One end of this target offers a binder something easy to recognize: a phenylalanine in the loop just past a long helix, close to the chain's end. Around it lies a helical surface rich in arginine, broken by leucines and a tyrosine. The target is a DUF2508 family protein from Bacillota, and the sequence shown may be only one domain of it. The binder is a nanobody. Nothing here was made or tested in a lab; structures and binding effects alike are computed.

Target: MLVFGLSQPKNEKEIERKALLKALRQAEHEMDVALSYFHESTDPEIIDHAIYLMEAAKKKYSYFLKKARQENLFTS

Starting binder: QVQLVESGGGLVQVGGSLRLSCVVSGSVSSLGPMGWYRQAPGKRREMVADIARSGVTDYAGSVKGRFTISRDNAKKTSYLQMNNVKPEDTGVYYCRLIGDDFYWGQGTQVTVSS

Folding the sequences together gives this model.
Amino acid sequence: MLVFGLSQPKNEKEIERKALLKALRQAEHEMDVALSYFHESTDPEIIDHAIYLMEAAKKKYSYFLKKARQENLFTS
Amino acid sequence: QVQLVESGGGLVQVGGSLRLSCVVSGSVSSLGPMGWYRQAPGKRREMVADIARSGVTDYAGSVKGRFTISRDNAKKTSYLQMNNVKPEDTGVYYCRLIGDDFYWGQGTQVTVSS
């Protein structure tokens, strides 16, 4: 796991940027998965799981998006 | 090549409304989160609104309740509906896409006049 926020050589900064990009896309994917459960299931236990998955995915997404803003990683 | 093209900017009266659009063109393997940022002269570019592919949204506190972000994934487009605009909303508005990289549009000017 890459350590975000540490001062690093330029090559390691780009690795950190790519890891952040991947983390944001993974969190987005997890939200997509949670939504598919809501749309496709009537099983209360599956829907309950989807509620928790969505909450966790939203927090992960928000955290990494905020981190990218704070570290100006949106620009190369 | 991925390009983001903003449109809909211009002059708007205080209290008025304006709708911005951002169309993604070119080959993108996956259309990820889209967002809108703005920059006033002499200030940092700041987040205005963000929308995940799933439709989950987030807003800067200064625009919450006044601005609405939406997206049409089939058209590869995001929209920013700006209502009850204020002088502090003046600036260049940029759309942002997260895909295999971070992509930005060239910006569209919004000017709020009394």

Residues are numbered sequentially along each chain, not by an antibody scheme. In the starting model, the binder's Trp104 and Tyr37, both framework residues, sit against the target's Phe74. From CDR3, Phe102 lies among the target's Arg17, Leu21, Leu24 and Phe74, while Asp101 forms a salt bridge with Arg17. From CDR2, Asp50 hydrogen-bonds to the target's Tyr61. Each design below is compared with the running best at that point.

The first design is A52R, in CDR2. Carrying it, the binder is now predicted to bind the target more readily. Ala52 rested on the target's Tyr61, and Arg52 does too. The longer side chain can probably cover more of that ring, though the listed contact is the same. Arg52 is carried forward.

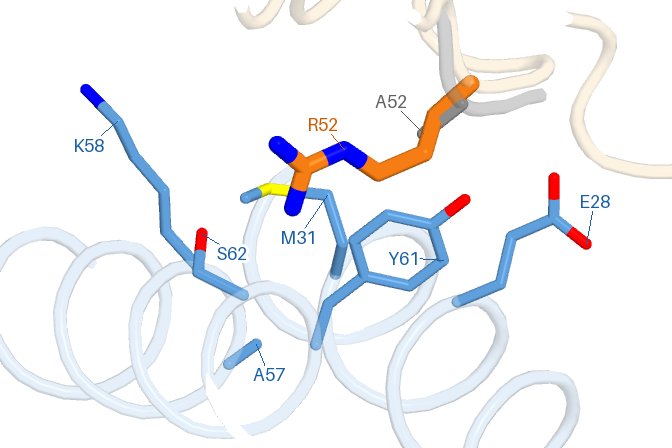
A52R in close-up, with the old side chain gray, the new one orange and the target's residues blue, among them Glu28, Lys58, Tyr61 and Ser62. These views use one predicted model apiece and draw its polar contacts as dashes; the description keeps to bonds found in a majority of the models.

With I98V, in CDR3, the predicted affinity of the binder falls steeply. Ile98 sits against the target's Arg25; with Val98 the model no longer settles on a pose it can trust. Valine is smaller, so it may fill its place less well. The running best keeps Ile98.

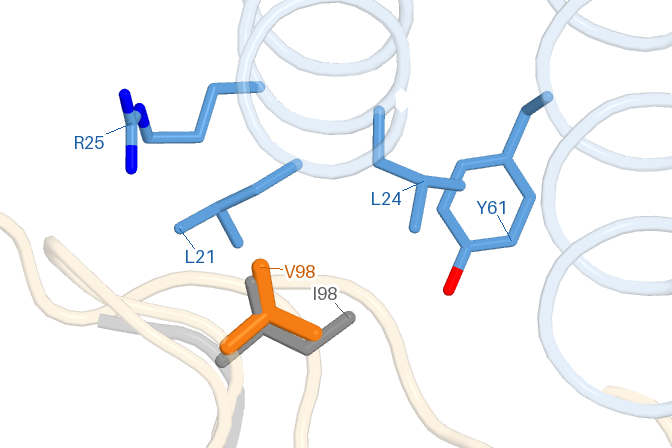
I98V in close-up, with the target's Leu21, Leu24, Arg25 and Tyr61.

What F102K produces, where the target is concerned, is much weaker predicted binding. Phe102, in CDR3, touches the target's Arg17, Leu21, Leu24 and Phe74. Lys102 leaves the complex without a reliable pose. A likely cost is placing a positive charge near Arg17, which is also positive. Phe102 stays.

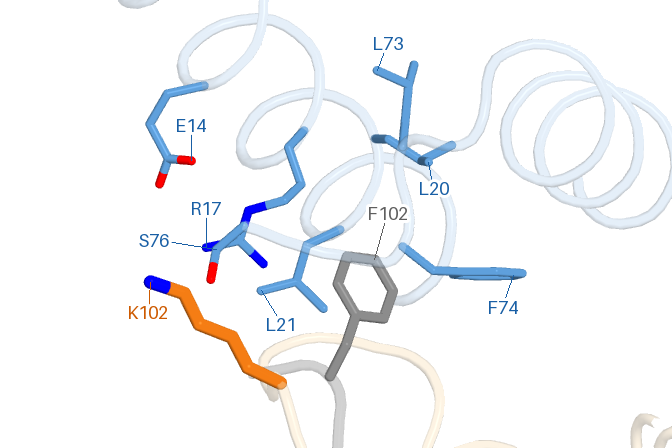
F102K laid onto the earlier design's pose, with the target's Arg17, Leu20, Leu21, Leu73 and Phe74.

Predicted affinity for the S30A/D58L/D101E variant goes down, and by a lot. Ser30 (CDR1) hydrogen-bonds to the target's Arg25, Asp58 (CDR2) to Ser62, and Asp101 (CDR3) pairs with Arg17. Alanine and leucine side chains cannot hydrogen-bond, while glutamate keeps the charge on a longer chain. The pose is lost, but three changes together don't show which one matters. None is kept.

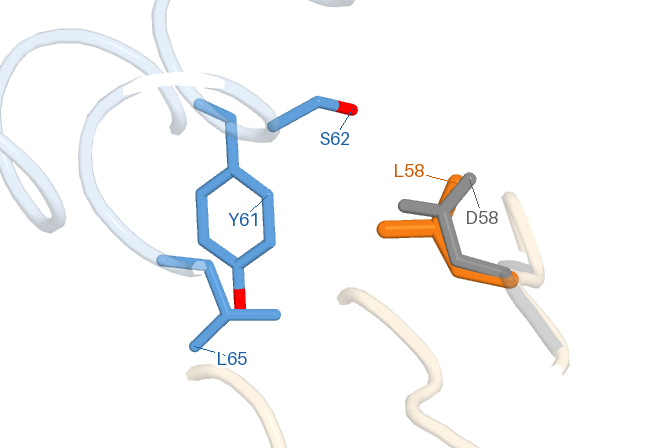
D58L laid onto the earlier design's pose, with the target's Tyr61, Ser62 and Leu65.

If P33V goes ahead, the running best will be outperformed as a binder of the target, by the prediction. Pro33, in CDR1, touched the target's Glu28 and Tyr61; Val33 meets Leu65 instead, a plausible match of greasy surfaces. The whole pose shifts as well. Asp50 trades its hydrogen bond to Tyr61 for a salt bridge with Arg69, and Ser30 lets go of Arg25. Val33 joins Arg52 in the running best.

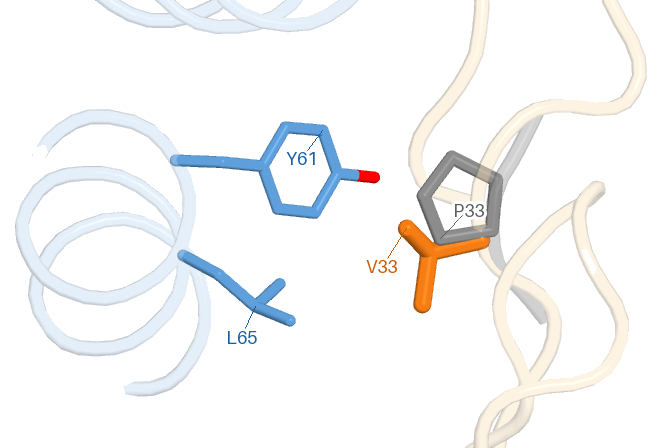
P33V, with the old binder laid onto the new pose, beside the target's Tyr61 and Leu65.

Carrying R96Q, in CDR3, the binder is now predicted to bind the target far less readily. In the shifted pose, Arg96 hydrogen-bonds to the backbone of the target's Ala68, Arg69 and Glu71. Gln96 is shorter and uncharged, which may be too little to hold that stretch here, and no dependable pose emerges. Arg96 stays.

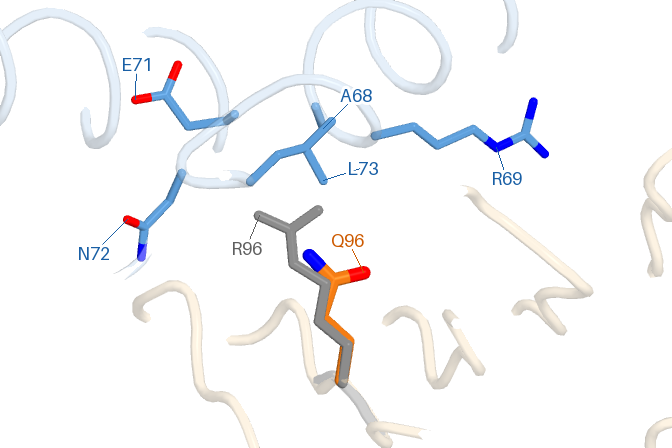
R96Q laid onto the earlier design's pose, with the target's Ala68, Arg69, Glu71, Asn72 and Leu73.

With R96N/D100T/F102M, all in CDR3, the predicted affinity for the target drops sharply. Arg96 gives up the same backbone hydrogen bonds, and Phe102 its place against the target's Arg17, Leu21, Ala68 and Glu71. Asp100 had only slight contact with Lys18 and Leu21. The model finds no firm pose, and the replacements cannot be judged separately. All three are dropped.

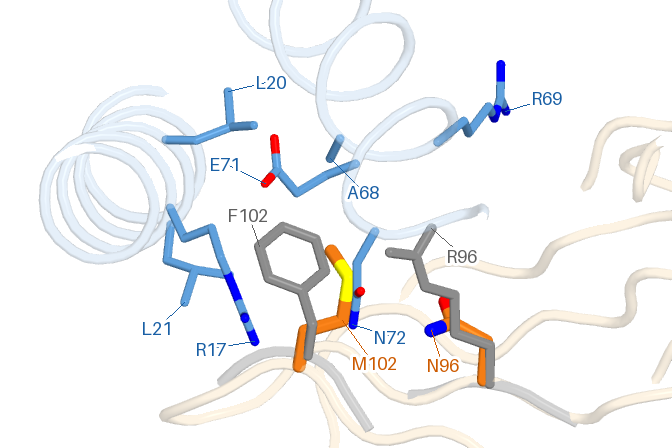
R96N and F102M laid onto the earlier design's pose, with the target's Arg17, Leu21, Ala68, Arg69 and Glu71.

What S30T/D58T/F102L produces, where the target is concerned, is much weaker predicted binding. Ser30 has no steady contact in this pose, but Asp58 forms a salt bridge with the target's Arg69, and Phe102 covers Arg17, Leu21, Ala68 and Glu71. Threonine at 58 removes a negative charge facing an arginine, one possible cost among three changes. The pose is again uncertain, and the running best is unchanged.

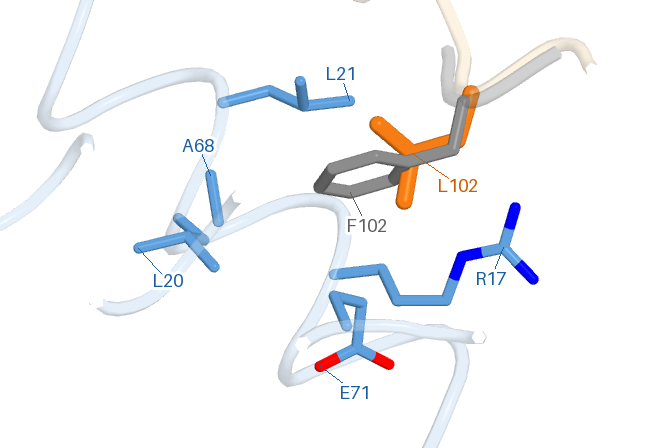
F102L laid onto the earlier design's pose, with the target's Arg17, Leu20, Leu21, Ala68 and Glu71.

I98V returns, now on the shifted pose. Predicted affinity for this variant goes down, again by a wide margin. Ile98 now lies against the target's Ala68 rather than Arg25, and Val98 once more yields no trustworthy pose. The smaller side chain may simply leave a gap. Ile98 is retained.

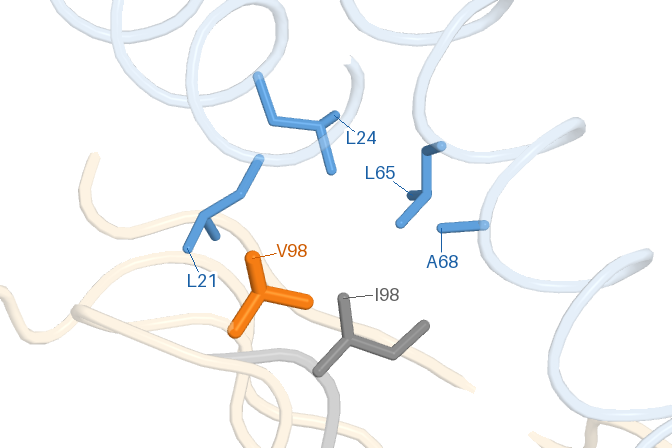
I98V in the later pose, with the target's Leu21, Leu24, Leu65 and Ala68.

If V33K/D50E/I98V goes ahead, the running best will be by far the better binder of the target, the model predicts. Val33 touches the target's Leu65, Asp50 pairs with Arg69, and Ile98 meets Ala68. Lysine would bring a charge to the greasy Leu65, and I98V has already done badly alone; the share owed to D50E is unknown. No pose holds up, and nothing is carried over.

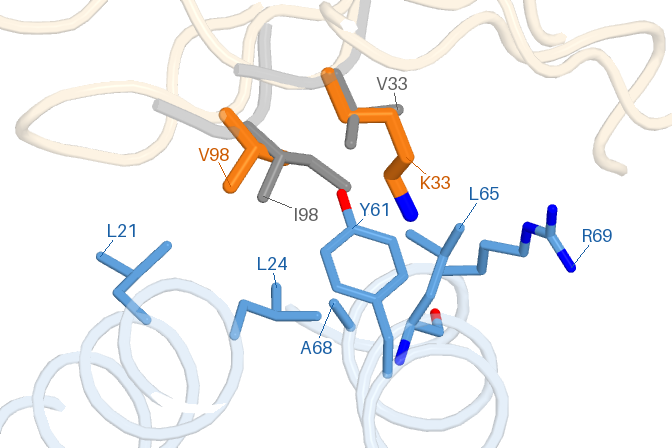
V33K and I98V laid onto the earlier design's pose, with the target's Leu21, Tyr61, Leu65, Ala68 and Arg69.

Carrying D100M/D101G/F102G, the binder is now predicted to bind the target far less readily. Asp101 forms salt bridges with the target's Arg17 and Lys18, and Phe102 lies beside them. Glycine has no side chain to do either job, which probably hurts, though the three CDR3 changes aren't separated. The pose is unresolved, and the old residues stay.

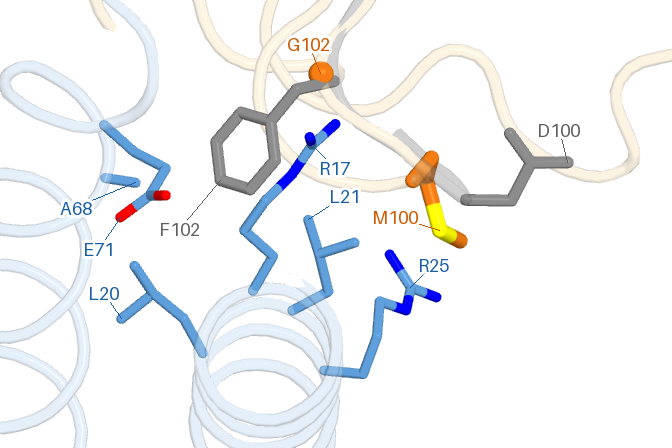
D100M and F102G laid onto the earlier design's pose, with the target's Arg17, Leu21, Arg25, Ala68 and Glu71.

With V33L/V56F/R96Q, the predicted affinity of the binder for the target rises. Leu33 reaches both Tyr61 and Leu65 of the target, where Val33 met only Leu65. Phe56, in CDR2, covers Met31 and Lys58, where Val56 had no steady contact. Gln96 has only a light touch on Phe74, so the backbone hydrogen bonds of Arg96 are gone. The pose shifts again, and Arg52 gains a hydrogen bond to the backbone of Lys58. Larger greasy side chains at 33 and 56 may help, but the credit can't be divided. All three are carried forward.

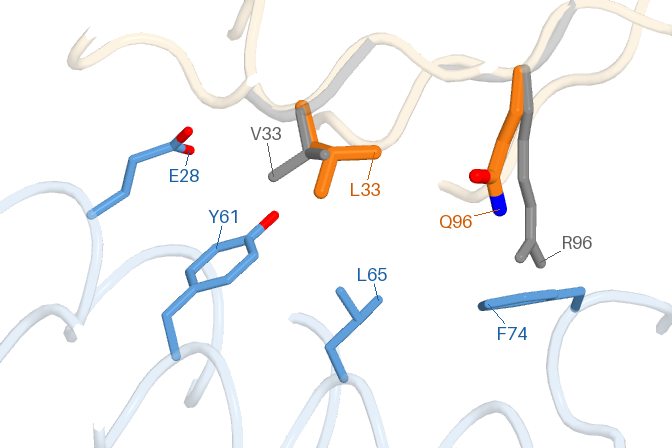
V33L and R96Q, with the old binder laid onto the new pose, beside the target's Glu28, Tyr61, Leu65 and Phe74.

What F56Y produces, where the target is concerned, is essentially unaltered predicted binding. Tyr56 meets the target's Met31 and Lys58 just as Phe56 did. Both are aromatic and similar in size, so the added hydroxyl seems to count for little. The running best keeps Phe56.

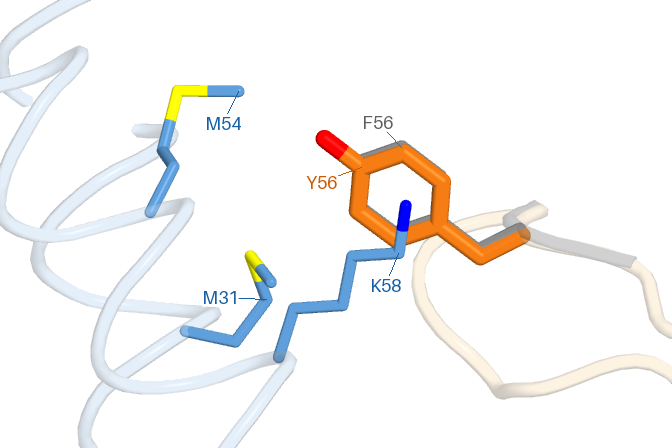
F56Y in close-up, with the target's Met31, Met54 and Lys58.

Predicted affinity for the S30K/I98M/D100E variant goes down, and heavily. Yet the model shows new contacts: Lys30 forms a salt bridge with the target's Asp32, and Met98 reaches Leu21, Leu24 and Glu28. Phe102 does lose Arg17, but the contacts as a whole don't explain so large a drop. The set is dropped.

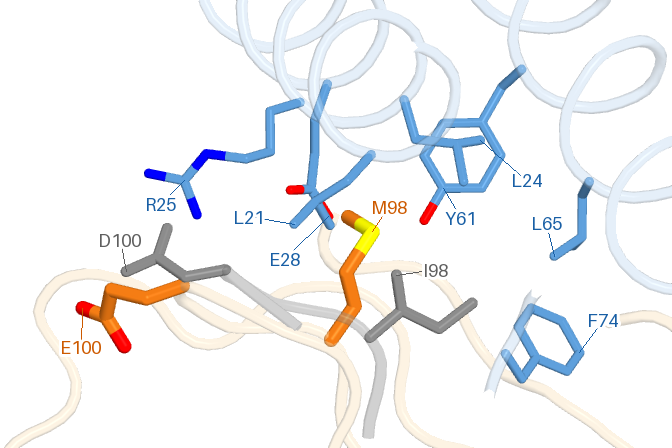
I98M and D100E in close-up, with the target's Leu21, Leu24, Arg25, Glu28 and Phe74.

If L33P goes ahead, the running best will be the better binder of the target, according to the prediction. Pro33 still touches the target's Tyr61, and Glu28 too, but not Leu65. Around it, Asp50 loses its salt bridge with Arg69 and Arg52 its hydrogen bond to the backbone of Lys58. Proline's smaller greasy surface probably suits this spot less. Leu33 remains.

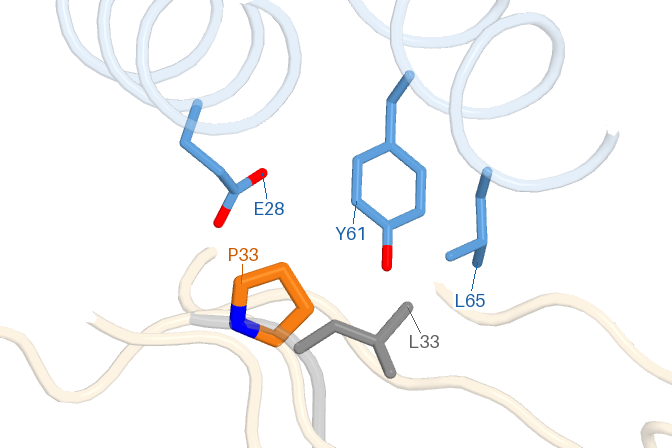
L33P in close-up, with the target's Glu28, Tyr61 and Leu65.

Carrying G32Y, in CDR1, the binder is now predicted to bind the target far less readily. Gly32 just grazes the target's Glu28, while Tyr32 rests on Arg25 and Glu28. In exchange, Arg53 loses its contact and salt bridge with Glu28. The bulky ring may be crowding its neighbor out. Gly32 stays.

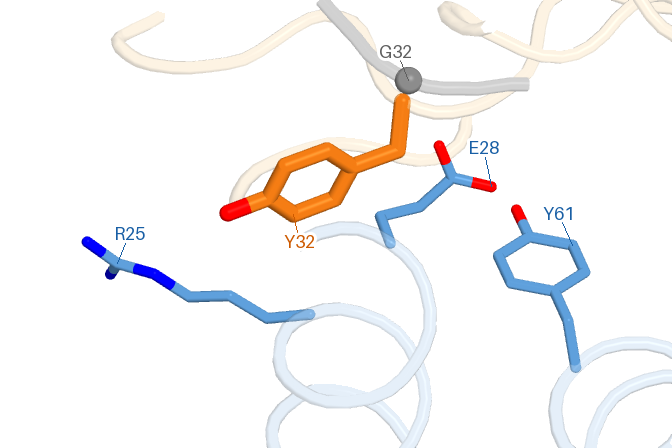
G32Y in close-up, with the target's Arg25, Glu28 and Tyr61.

With F102W, the predicted affinity of the binder for the target stays about where it was. Trp102 keeps the target's Arg17, Leu21, Leu73 and Phe74, and swaps Leu24 for Leu20. One large aromatic seems to stand in for another. With no gain predicted, Phe102 is kept.

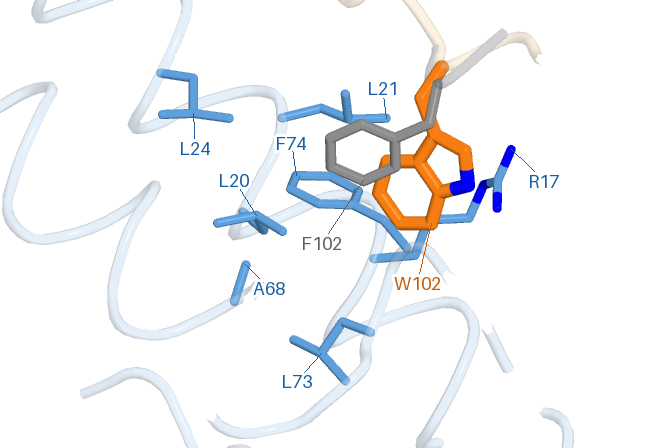
F102W in close-up, with the target's Arg17, Leu20, Leu21, Leu24, Leu73 and Phe74.

What R53K produces, where the target is concerned, is roughly unaltered predicted binding. Arg53, in CDR2, forms salt bridges with the target's Glu28 and Asp32. Lys53 keeps the one with Asp32 and still touches Glu28. Retaining the positive charge is probably what matters. Arg53 stays in the running best.

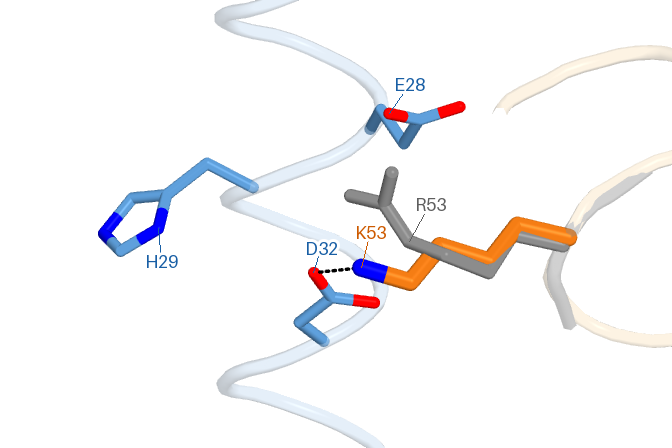
R53K in close-up, with the target's Glu28, His29 and Asp32.

Predicted affinity for the F102S variant stays about the same. Ser102 gives up the target's Leu21, Leu24 and Leu73, but still meets Phe74 and hydrogen-bonds to Arg17. That polar contact may make up for some of the lost greasy surface. The running best again keeps Phe102.

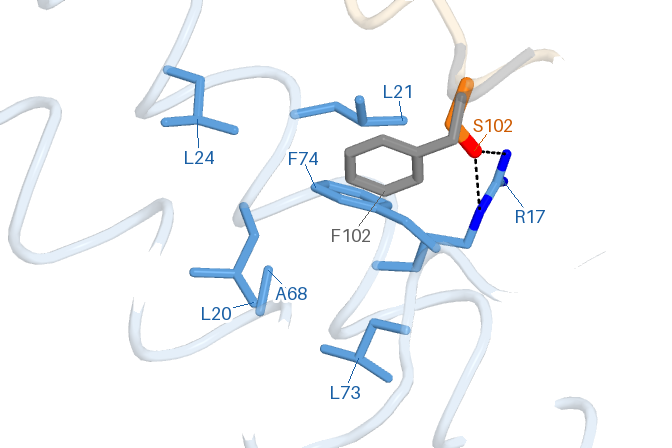
F102S in close-up, with the target's Arg17, Leu21, Leu24, Leu73 and Phe74.

The best design overall is therefore the one that gained V33L/V56F/R96Q on top of Arg52. Against the starting binder it carries P33L/A52R/V56F/R96Q, and it is predicted to bind far better.

Final binder: QVQLVESGGGLVQVGGSLRLSCVVSGSVSSLGLMGWYRQAPGKRREMVADIRRSGFTDYAGSVKGRFTISRDNAKKTSYLQMNNVKPEDTGVYYCQLIGDDFYWGQGTQVTVSS

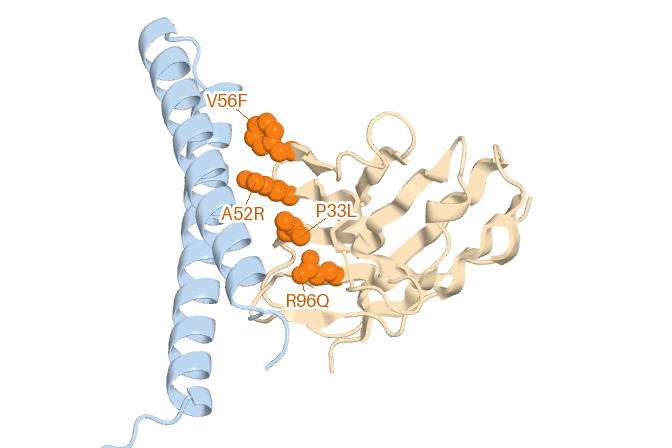
The whole final complex, with the target pale blue, the binder pale orange, and the side chains that differ from the start as orange spheres.

What does this target want from a binder? The predictions favor a greasy, branched side chain at 33, set against the target's Tyr61 and Leu65: valine beat proline, and proline in place of leucine lost ground. At 52 they favor arginine, which lies on Tyr61 and, in the final pose, also hydrogen-bonds to Ser62 and the backbone of Lys58. At 56 an aromatic suits Met31 and Lys58, with phenylalanine and tyrosine about equal, though phenylalanine arrived alongside other changes. At 53 a positive charge answers Glu28 and Asp32.

The target's arginines call for acids: Asp50 pairs with Arg69, and Asp101 with Arg17. Both are sensible to keep, but their replacements were only tried in groups, so their individual worth is unproven. Framework residues Tyr37 and Trp104 hold Phe74 and were never changed.

Some positions depend on the pose. Gln96 alone did badly in one pose, yet belongs to the best design in another. At 102, lysine was costly early on, while tryptophan and serine later matched phenylalanine, so a large aromatic there looks useful but not essential. The predictions advise against trimming Ile98 to valine, adding bulk at Gly32, or placing a positive charge at 102 beside Arg17.